# A nanobody against the loops of a bacterial macrophage migration inhibitory factor

This site on macrophage migration inhibitory factor from Eubacteriales poses a problem of mixed chemistry. Its loops set charged side chains and exposed backbone beside prolines and aromatic rings, so a binder has to cover nonpolar surface while supplying partners for the polar groups it takes out of water.

Target sequence: MPCIRCTVNQKLNDQQRQALKEGLMEAIQQIPGKTPDSLMIILQDAADMCFHRDSETACAFVEVNALLRKDPSEHYPAMSKIICELLTRVAGIAGTDVYIRYLATPDWGWNGTNF

Starting nanobody: QVQLQESGGGLVQAGGSLRLSCAASGNTDNIDTMGWYRQAPGKERELVASILGSGFTNYADSVKGRFTISRDNAKNTVYLQMNSLKPEDTAVYYCAAGRPNYGDLLTDDLDDVDYWGQGTQVTVSS

The two are predicted to dock like this:
Amino acid sequence: MPCIRCTVNQKLNDQQRQALKEGLMEAIQQIPGKTPDSLMIILQDAADMCFHRDSETACAFVEVNALLRKDPSEHYPAMSKIICELLTRVAGIAGTDVYIRYLATPDWGWNGTNF
Amino acid sequence: QVQLQESGGGLVQAGGSLRLSCAASGNTDNIDTMGWYRQAPGKERELVASILGSGFTNYADSVKGRFTISRDNAKNTVYLQMNSLKPEDTAVYYCAAGRPNYGDLLTDDLDDVDYWGQGTQVTVSS
Repeated sequence: MPCIRCTVNQKLNDQQRQALKEGLMEAIQQIPGKTPDSLMIILQDAADMCFHRDSETACAFVEVNALLRKDPSEHYPAMSKIICELLTRVAGIAGTDVYIRYLATPDWGWNGTNF
Repeated sequence: QVQLQESGGGLVQAGGSLRLSCAASGNTDNIDTMGWYRQAPGKERELVASILGSGFTNYADSVKGRFTISRDNAKNTVYLQMNSLKPEDTAVYYCAAGRPNYGDLLTDDLDDVDYWGQGTQVTVSS
């Protein structure tokens, strides 16, 4: 059970939105057992962001949230590479302008119950 | 309580094929993740393949392209088609299921398996 939130300061067009969703569906599969079938994606564009003391350069903050099964941290370097390559290809965001935060928790609710 | 019953194991020549079946019975409501593990003598039990009720699958790297997992949701039965068998595939094969509403594919983390079958021997001779 994963949820990825991707926040960018640029306004995205529909093609960019679809490409980001497809790429994040691919990226989540780096965590063993996770599938696009249960992935929630939240895209937030046109956000007021300041990074590197700069409010104009394109940047992104990506939050990768997942239900903790086994510690997934060995897979995070591959995910970070995939996500940064995706943001550069689709949105022209340099990897130096991307933060990614990973959070796995055993406490996940769905359909009125918990995992 | 869920019971898993394997069938289809046996002896086969290298390069041959086998098809394993596993039927789940008992309180099977919301058992959404099933799979196959194997254990060779002196080795740890390892994931072979797993499948969600939606049809998503994963495979161990050592079996990709040779093994195919499938399921019949109406019968609560999972199958493992094993082609191009190698002597290294010799093991006891165990059917496995996650708890109700598990929601993920199975992995090498055995702690997330709630139900095990008794195992069926597969022996691949050279």

All structures and binding outcomes here are computed, and none has been checked by experiment. Numbering is sequential along each chain and follows no antibody scheme. Each mutant is built from, and compared with, the best binder so far, called the parent.

At the start, CDR2 residues Leu52, Ser54 and Phe56 cover target Thr35 to Asp37. In CDR3, Asn101 meets target Trp110, Tyr102 and Asp104 engage target Arg69, and Leu105 and Thr107 lie along target Pro32 to Thr35.

## CDR3 and its edges

The interface after Pro100Arg and Asp109Gln is predicted to be less stable. In the parent, Pro100 has no lasting contact and Asp109 only grazes target Lys70. The mutant cannot be placed reliably on the target, and such sparse contacts do not explain the loss.

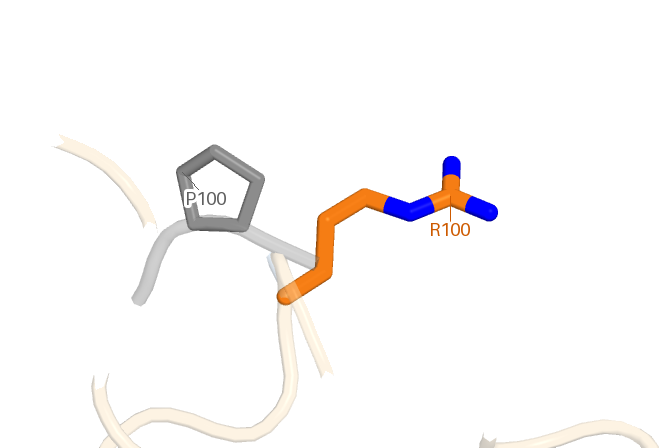
Pro100Arg overlaid on the parent's pose, old side chain gray and new orange, with no target residue (blue in other close-ups) near enough to draw. Each close-up shows one of several predicted models, with close polar atoms joined by dashes; some don't hold up in repeat predictions, and the text doesn't count them.

Introduced into the parent, Ser54Asn, Gly103Glu and Asp104Tyr produce a large loss in predicted binding. Asp104 forms salt bridges with target Lys34 and Arg69 and a hydrogen bond to the backbone of target Met1, while Ser54 hydrogen-bonds to target Asp37. The mutant's pose is uncertain, but tyrosine cannot form those salt bridges, which is one likely cost.

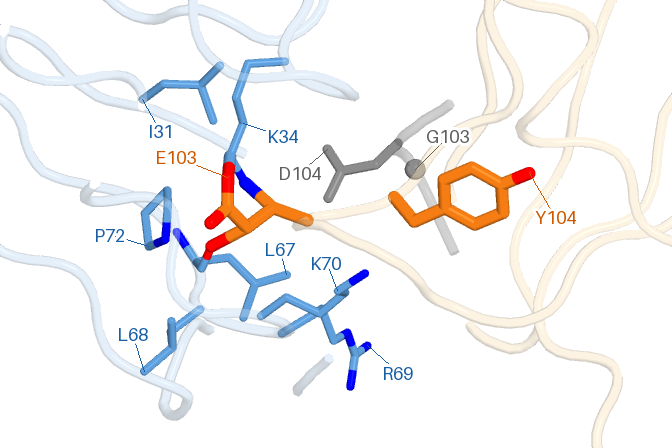
Asp104Tyr and Gly103Glu near target Lys34, Leu67, Arg69 and Lys70.

Scoring Gly103Gln, Leu105Tyr and Asp109Glu suggests poorer predicted binding. Leu105 rests against target Gly33 and Thr35 and shares a backbone hydrogen bond with that glycine, while Gly103 skims target Met1 and Ser38. No dependable pose emerges, perhaps because larger side chains hold the two backbones apart.

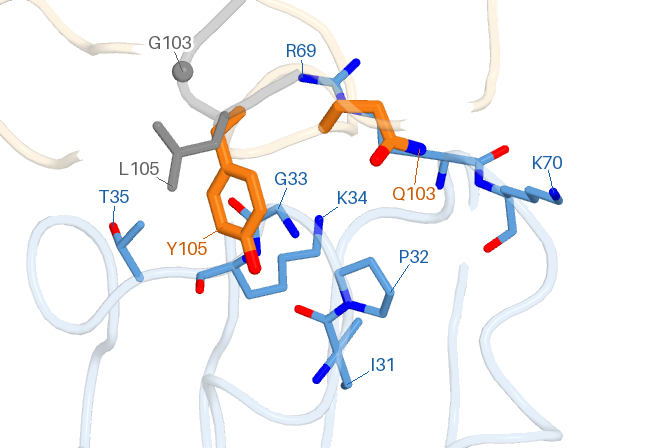
Leu105Tyr and Gly103Gln overlaid on the parent's pose, near target Gly33, Lys34 and Thr35.

Our model suggests that Tyr102Thr, Thr107Leu and Asp112Val greatly hinder recognition of the target. In the parent, Tyr102 lies against target Arg69, Asp112 brushes the same arginine, and Thr107 contacts target Pro32. The new contacts are unresolved, though losing both a ring and a negative charge beside the arginine could be costly.

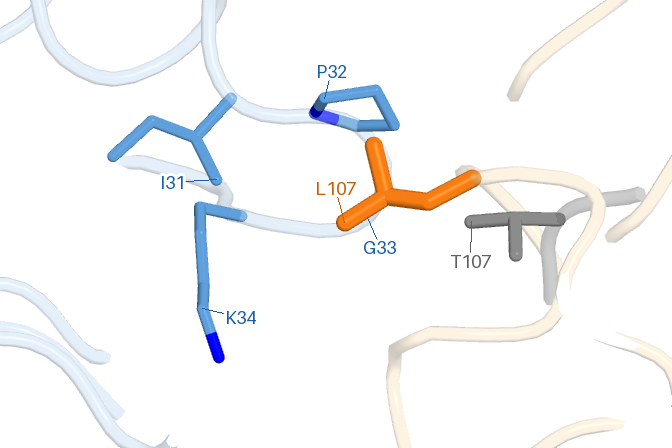
Thr107Leu overlaid on the parent's pose, beside target Ile31 to Lys34.

Compared with the parent, Asn101Leu, Leu105Val and Val113Ala produce looser computed binding. Asn101 and Leu105 both touch the target, whereas Val113 has no consistent contact. Valine is shorter than leucine and branches nearer the backbone, so it may fit target Gly33 and Thr35 poorly, but there is no reliable pose to confirm this.

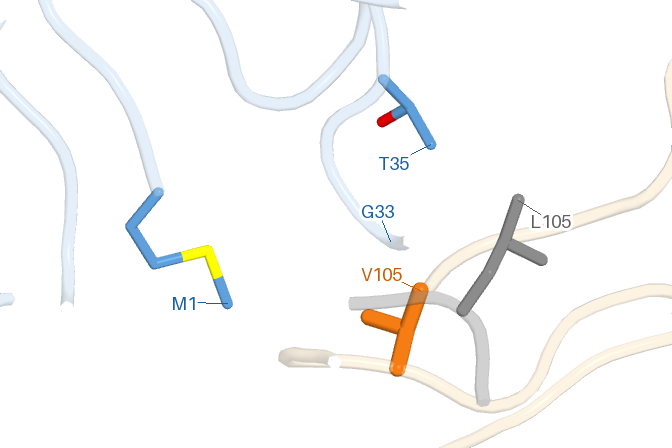
Leu105Val with target Met1, Gly33 and Thr35.

The Asn101Tyr, Thr107Val and Asp109Gln mutant versus the parent: the mutant is expected to bind far more weakly. Its placement is unclear. Tyrosine adds bulk where Asn101 meets target Trp110, and valine removes a hydroxyl beside target Pro32, but these effects cannot be separated.

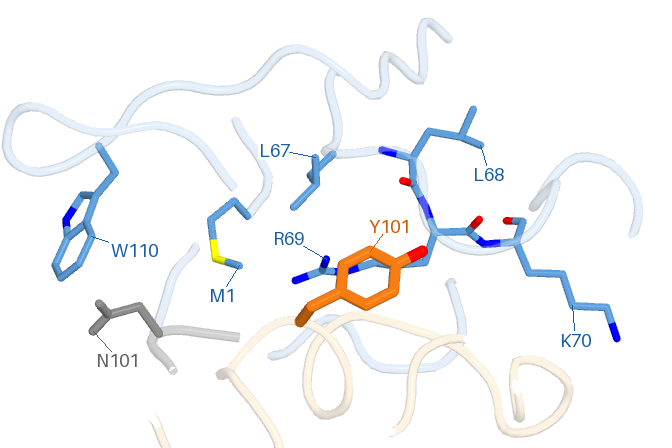
Asn101Tyr overlaid on the parent's pose, near target Leu67, Arg69 and Trp110.

## CDR3 at the target's amino terminus

After Gly103Trp and Asp109Thr, the modelled interface is much less stable. Gly103 only just reaches target Met1 and Ser38, and Asp109 is similarly peripheral to target Lys70. The mutant finds no convincing pose. A lightly contacting glycine need not mean spare room, since it may allow a turn or close approach that tryptophan prevents.

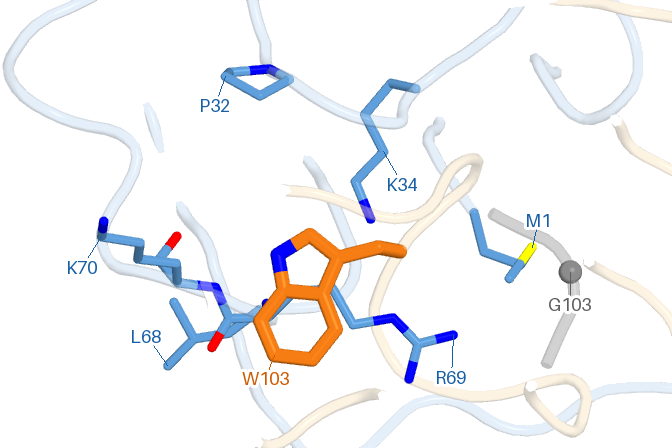
Gly103Trp overlaid on the parent's pose, near target Met1, Lys34 and Arg69.

Introduced together, Gly53Ser, Asn101Phe and Asp104Glu produce a gain in predicted binding. Glu104 keeps the hydrogen bond to target Met1 and the salt bridge to target Lys34, and now also packs against that methionine. Target Arg69 trades its salt bridge with position 104 for one with Asp112 and loses its bond to the backbone of Tyr102. Phe101 stays on target Trp110, and position 53 still makes no steady contact. The longer acid or the new ring may be responsible, but neither is isolated. This mutant becomes the parent.

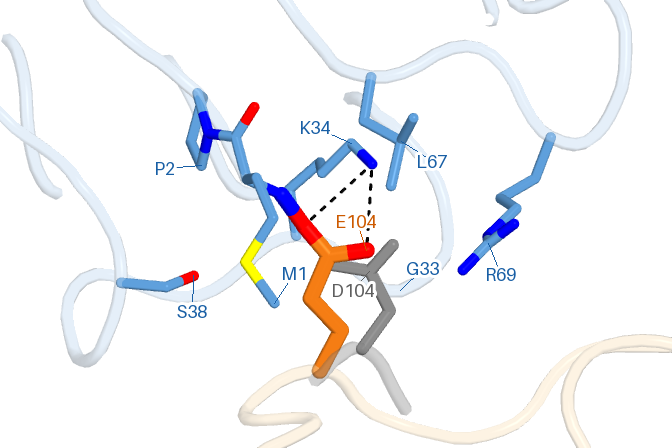
Asp104Glu among target Met1, Lys34, Ser38 and Arg69.

Scoring Glu104Asp, Leu105Gly and Val113Ala points to far poorer predicted binding. The new contacts cannot be assigned. Aspartate is accommodated at 104 in the starting design, so suspicion falls more on Gly105, which has no side chain to lay against target Gly33 and Thr35 and may loosen the loop.

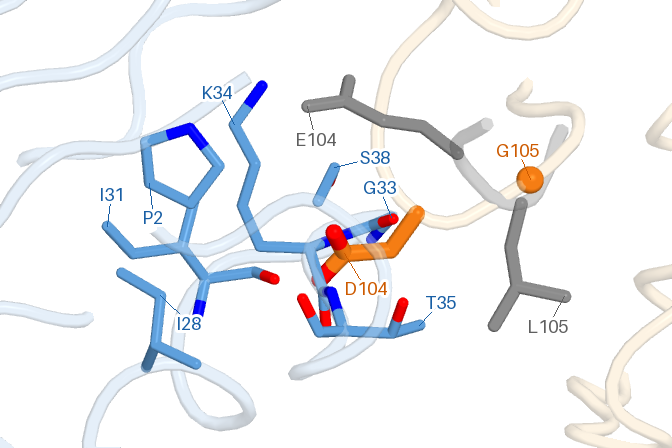
Glu104Asp and Leu105Gly overlaid on the parent's pose, near target Gly33, Lys34 and Thr35.

## The CDR2 patch and the CDR3 flanks

Our model suggests that Ser54His, Phe56Ser and Gly103His strongly hinder recognition. In the parent, Phe56 covers target Thr35, Pro36 and Asp37, and Ser54 hydrogen-bonds to that aspartate. No trustworthy pose results. Serine probably cannot replace the ring's broad surface, and either histidine may crowd a small space.

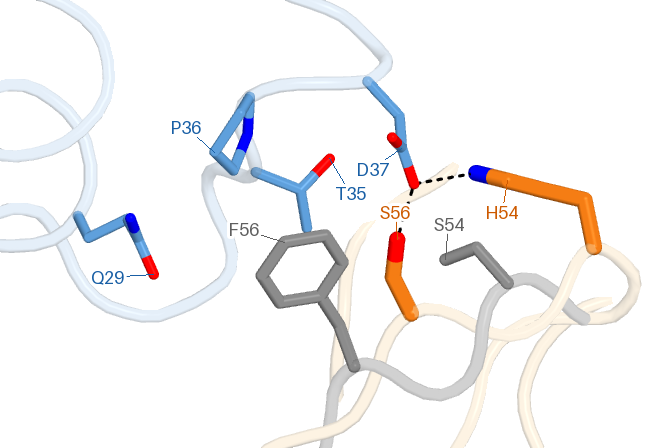
Phe56Ser and Ser54His with target Gln29, Thr35, Pro36 and Asp37.

Relative to the parent, Arg99Met, Gly103Leu and Asp109Tyr produce much looser computed binding. All three original residues make only glancing contacts, including Arg99 with target Phe115 and Asp109 with target Arg69. With the mutant's pose undetermined, contacts explain little, though replacing Gly103 again accompanies a loss.

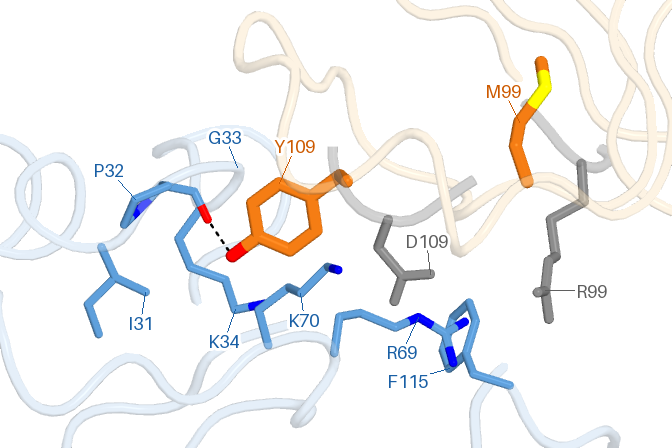
Asp109Tyr and Arg99Met with target Lys34, Arg69, Lys70 and Phe115.

Set against the parent, the Leu52Tyr, Tyr102Thr and Leu105Phe mutant is expected to bind far more weakly. Both leucines pack against target Thr35, and Tyr102 contacts and hydrogen-bonds to target Arg69. The complex is poorly defined, but two rings may overfill the space around the target threonine while Thr102 offers too little surface.

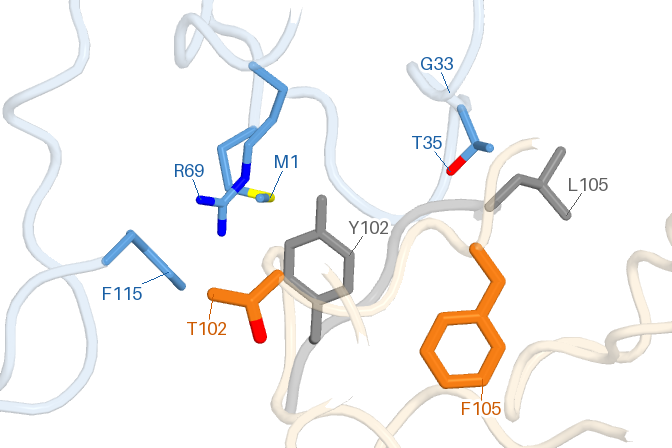
Tyr102Thr and Leu105Phe with target Gly33, Thr35, Arg69 and Phe115.

## Charged and aromatic contacts across both loops

The interface after Phe101Tyr, Glu104Asp and Thr107Arg is predicted to be much less stable. The mutations add a hydroxyl near target Trp110, shorten the acid reaching target Met1 and Lys34, and put a long cation beside target Pro32. Repulsion from nearby target lysines is possible, though without a settled pose the cause stays open.

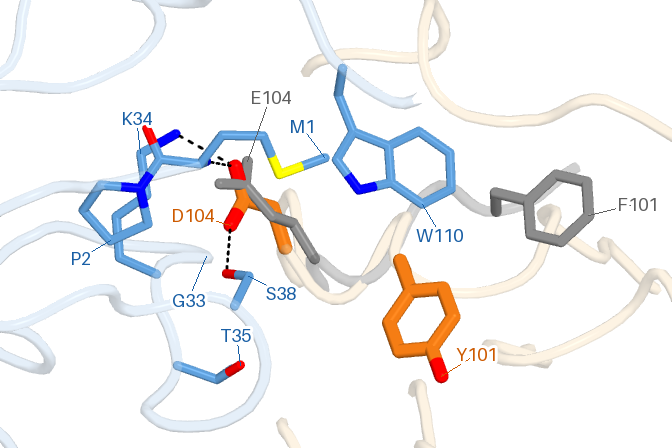
Glu104Asp and Phe101Tyr with target Met1, Lys34, Ser38 and Trp110.

In the parent, Glu104Leu and Asp112Glu produce a large loss in modelled binding. Both positions hold salt bridges, Glu104 with target Lys34 and Asp112 with target Arg69. The new geometry is uncertain, but a leucine side chain can neither pair with lysine nor hydrogen-bond to target Met1. Glu112 keeps its charge, although its extra length may also matter.

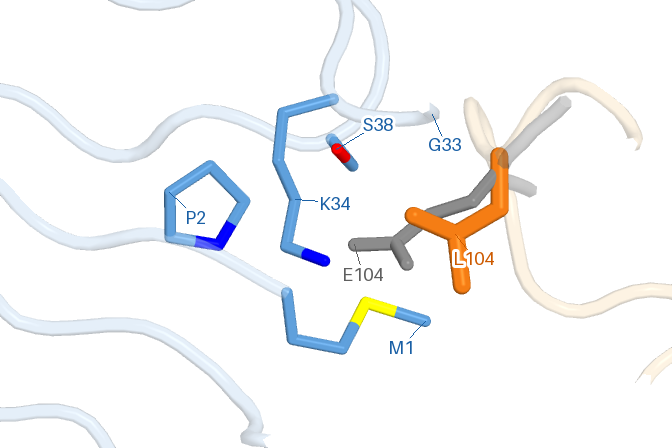
Glu104Leu with target Met1, Pro2, Gly33, Lys34 and Ser38.

Scoring Phe56Asp, Leu105Trp and Asp108Asn suggests much poorer predicted binding. Asp56 replaces a packing ring with a negative charge next to target Asp37, and Trp105 may be too large for the spot on target Gly33 and Thr35. Asp108 only brushes target Lys70. These readings rest on the parent, as the mutant has no clear binding mode.

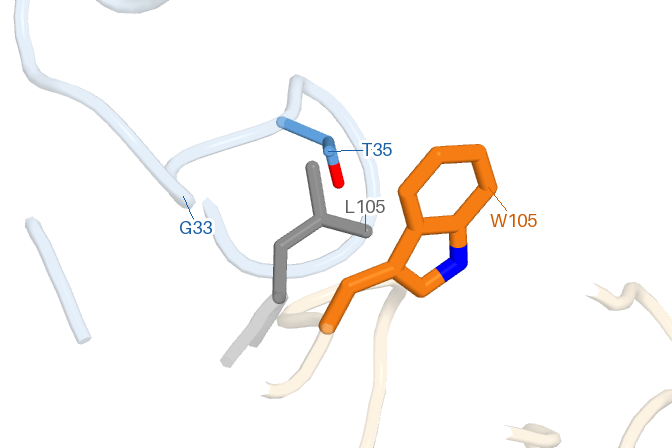
Leu105Trp beside target Gly33 and Thr35.

Our model suggests that Pro100Arg and Tyr102Trp greatly enhance recognition of the target. Whereas Tyr102 lies on target Arg69, Trp102 packs against target Met1, Asp37, Ser38 and Trp110. Phe101 leaves target Trp110 for target Leu67, Arg69 and Phe115, so the two rings roughly exchange places. This broader packing plausibly drives the gain. Arg100 merely grazes target Phe115, but removing proline could free the loop to rearrange, so neither mutation earns sole credit. Both pass into the new parent.

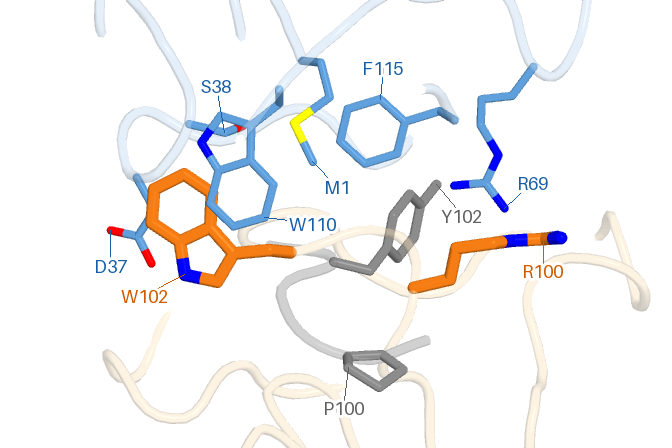
Tyr102Trp and Pro100Arg with target Met1, Asp37, Ser38, Arg69, Trp110 and Phe115.

Compared with that parent, Thr33Ser, Phe56Tyr and Asp109Gln produce tighter computed binding. Tyr56 preserves the ring's contacts with target Thr35, Pro36 and Asp37. Gln109 settles against target Lys70, whereas Asp109 only skims target Arg69, and binder position 33 in CDR1 has no regular contact before or after. The added packing may help, but the contacts do not single out a cause. All three mutations are kept.

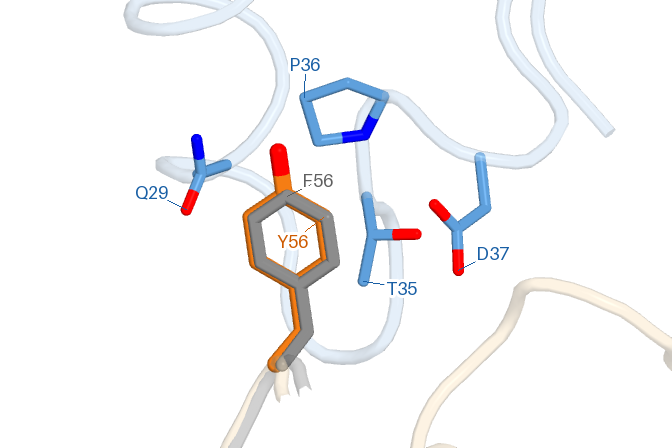
Phe56Tyr with target Gln29, Thr35, Pro36 and Asp37.

## The assembled interface

This last mutant is the best design overall and is predicted to bind far better than the start. It carries Thr33Ser, Gly53Ser, Phe56Tyr, Pro100Arg, Asn101Phe, Tyr102Trp, Asp104Glu and Asp109Gln. Two of these, Pro100Arg and Asp109Gln, together worsen the prediction for the starting design, so a mutation found in a losing mutant can still belong in a better one.

Final nanobody: QVQLQESGGGLVQAGGSLRLSCAASGNTDNIDSMGWYRQAPGKERELVASILSSGYTNYADSVKGRFTISRDNAKNTVYLQMNSLKPEDTAVYYCAAGRRFWGELLTDQLDDVDYWGQGTQVTVSS

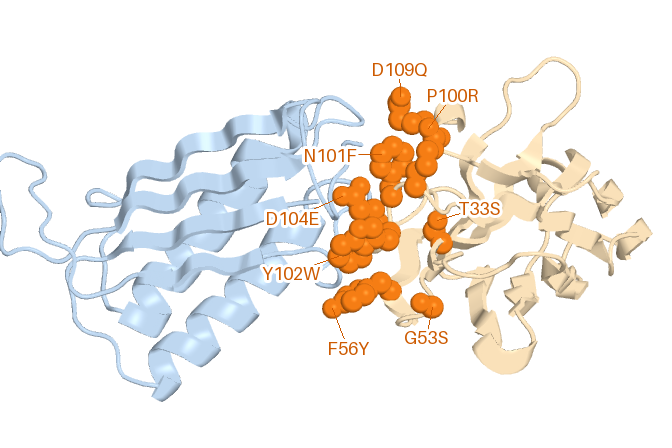
The final complex, target pale blue and binder pale orange, with side chains that differ from the start as orange spheres.

The predictions favor an aromatic pair in CDR3, with Phe101 on target Leu67, Arg69 and Phe115 and Trp102 on target Met1, Ser38, Trp110 and Phe115. They then favor a stretch that fits closely to the target's loop: Gly103, whose backbone now hydrogen-bonds to target Thr35 and Ser38, Leu105, paired backbone to backbone with target Gly33, and Thr107 against target Pro32.

Acids are favored opposite the basic side chains. In the final model, Glu104 forms salt bridges with target Lys34 and Arg69 and hydrogen-bonds to target Met1, Asp112 pairs with target Arg69, and Asp108 pairs with target Lys70. In CDR2, the preference is for Leu52 on target Thr35, a small hydrogen-bonding serine at 54 beside target Asp37, and phenylalanine or tyrosine at 56 over target Pro36.

The predictions disfavor the mutants that add a side chain at 103, remove the charge at 104, take the ring from 56 or 102, or replace Ser54, Leu105, Thr107 or Asp112. Because every mutant combines several mutations, these are patterns across designs, with the most repeated support for keeping Gly103 and Leu105.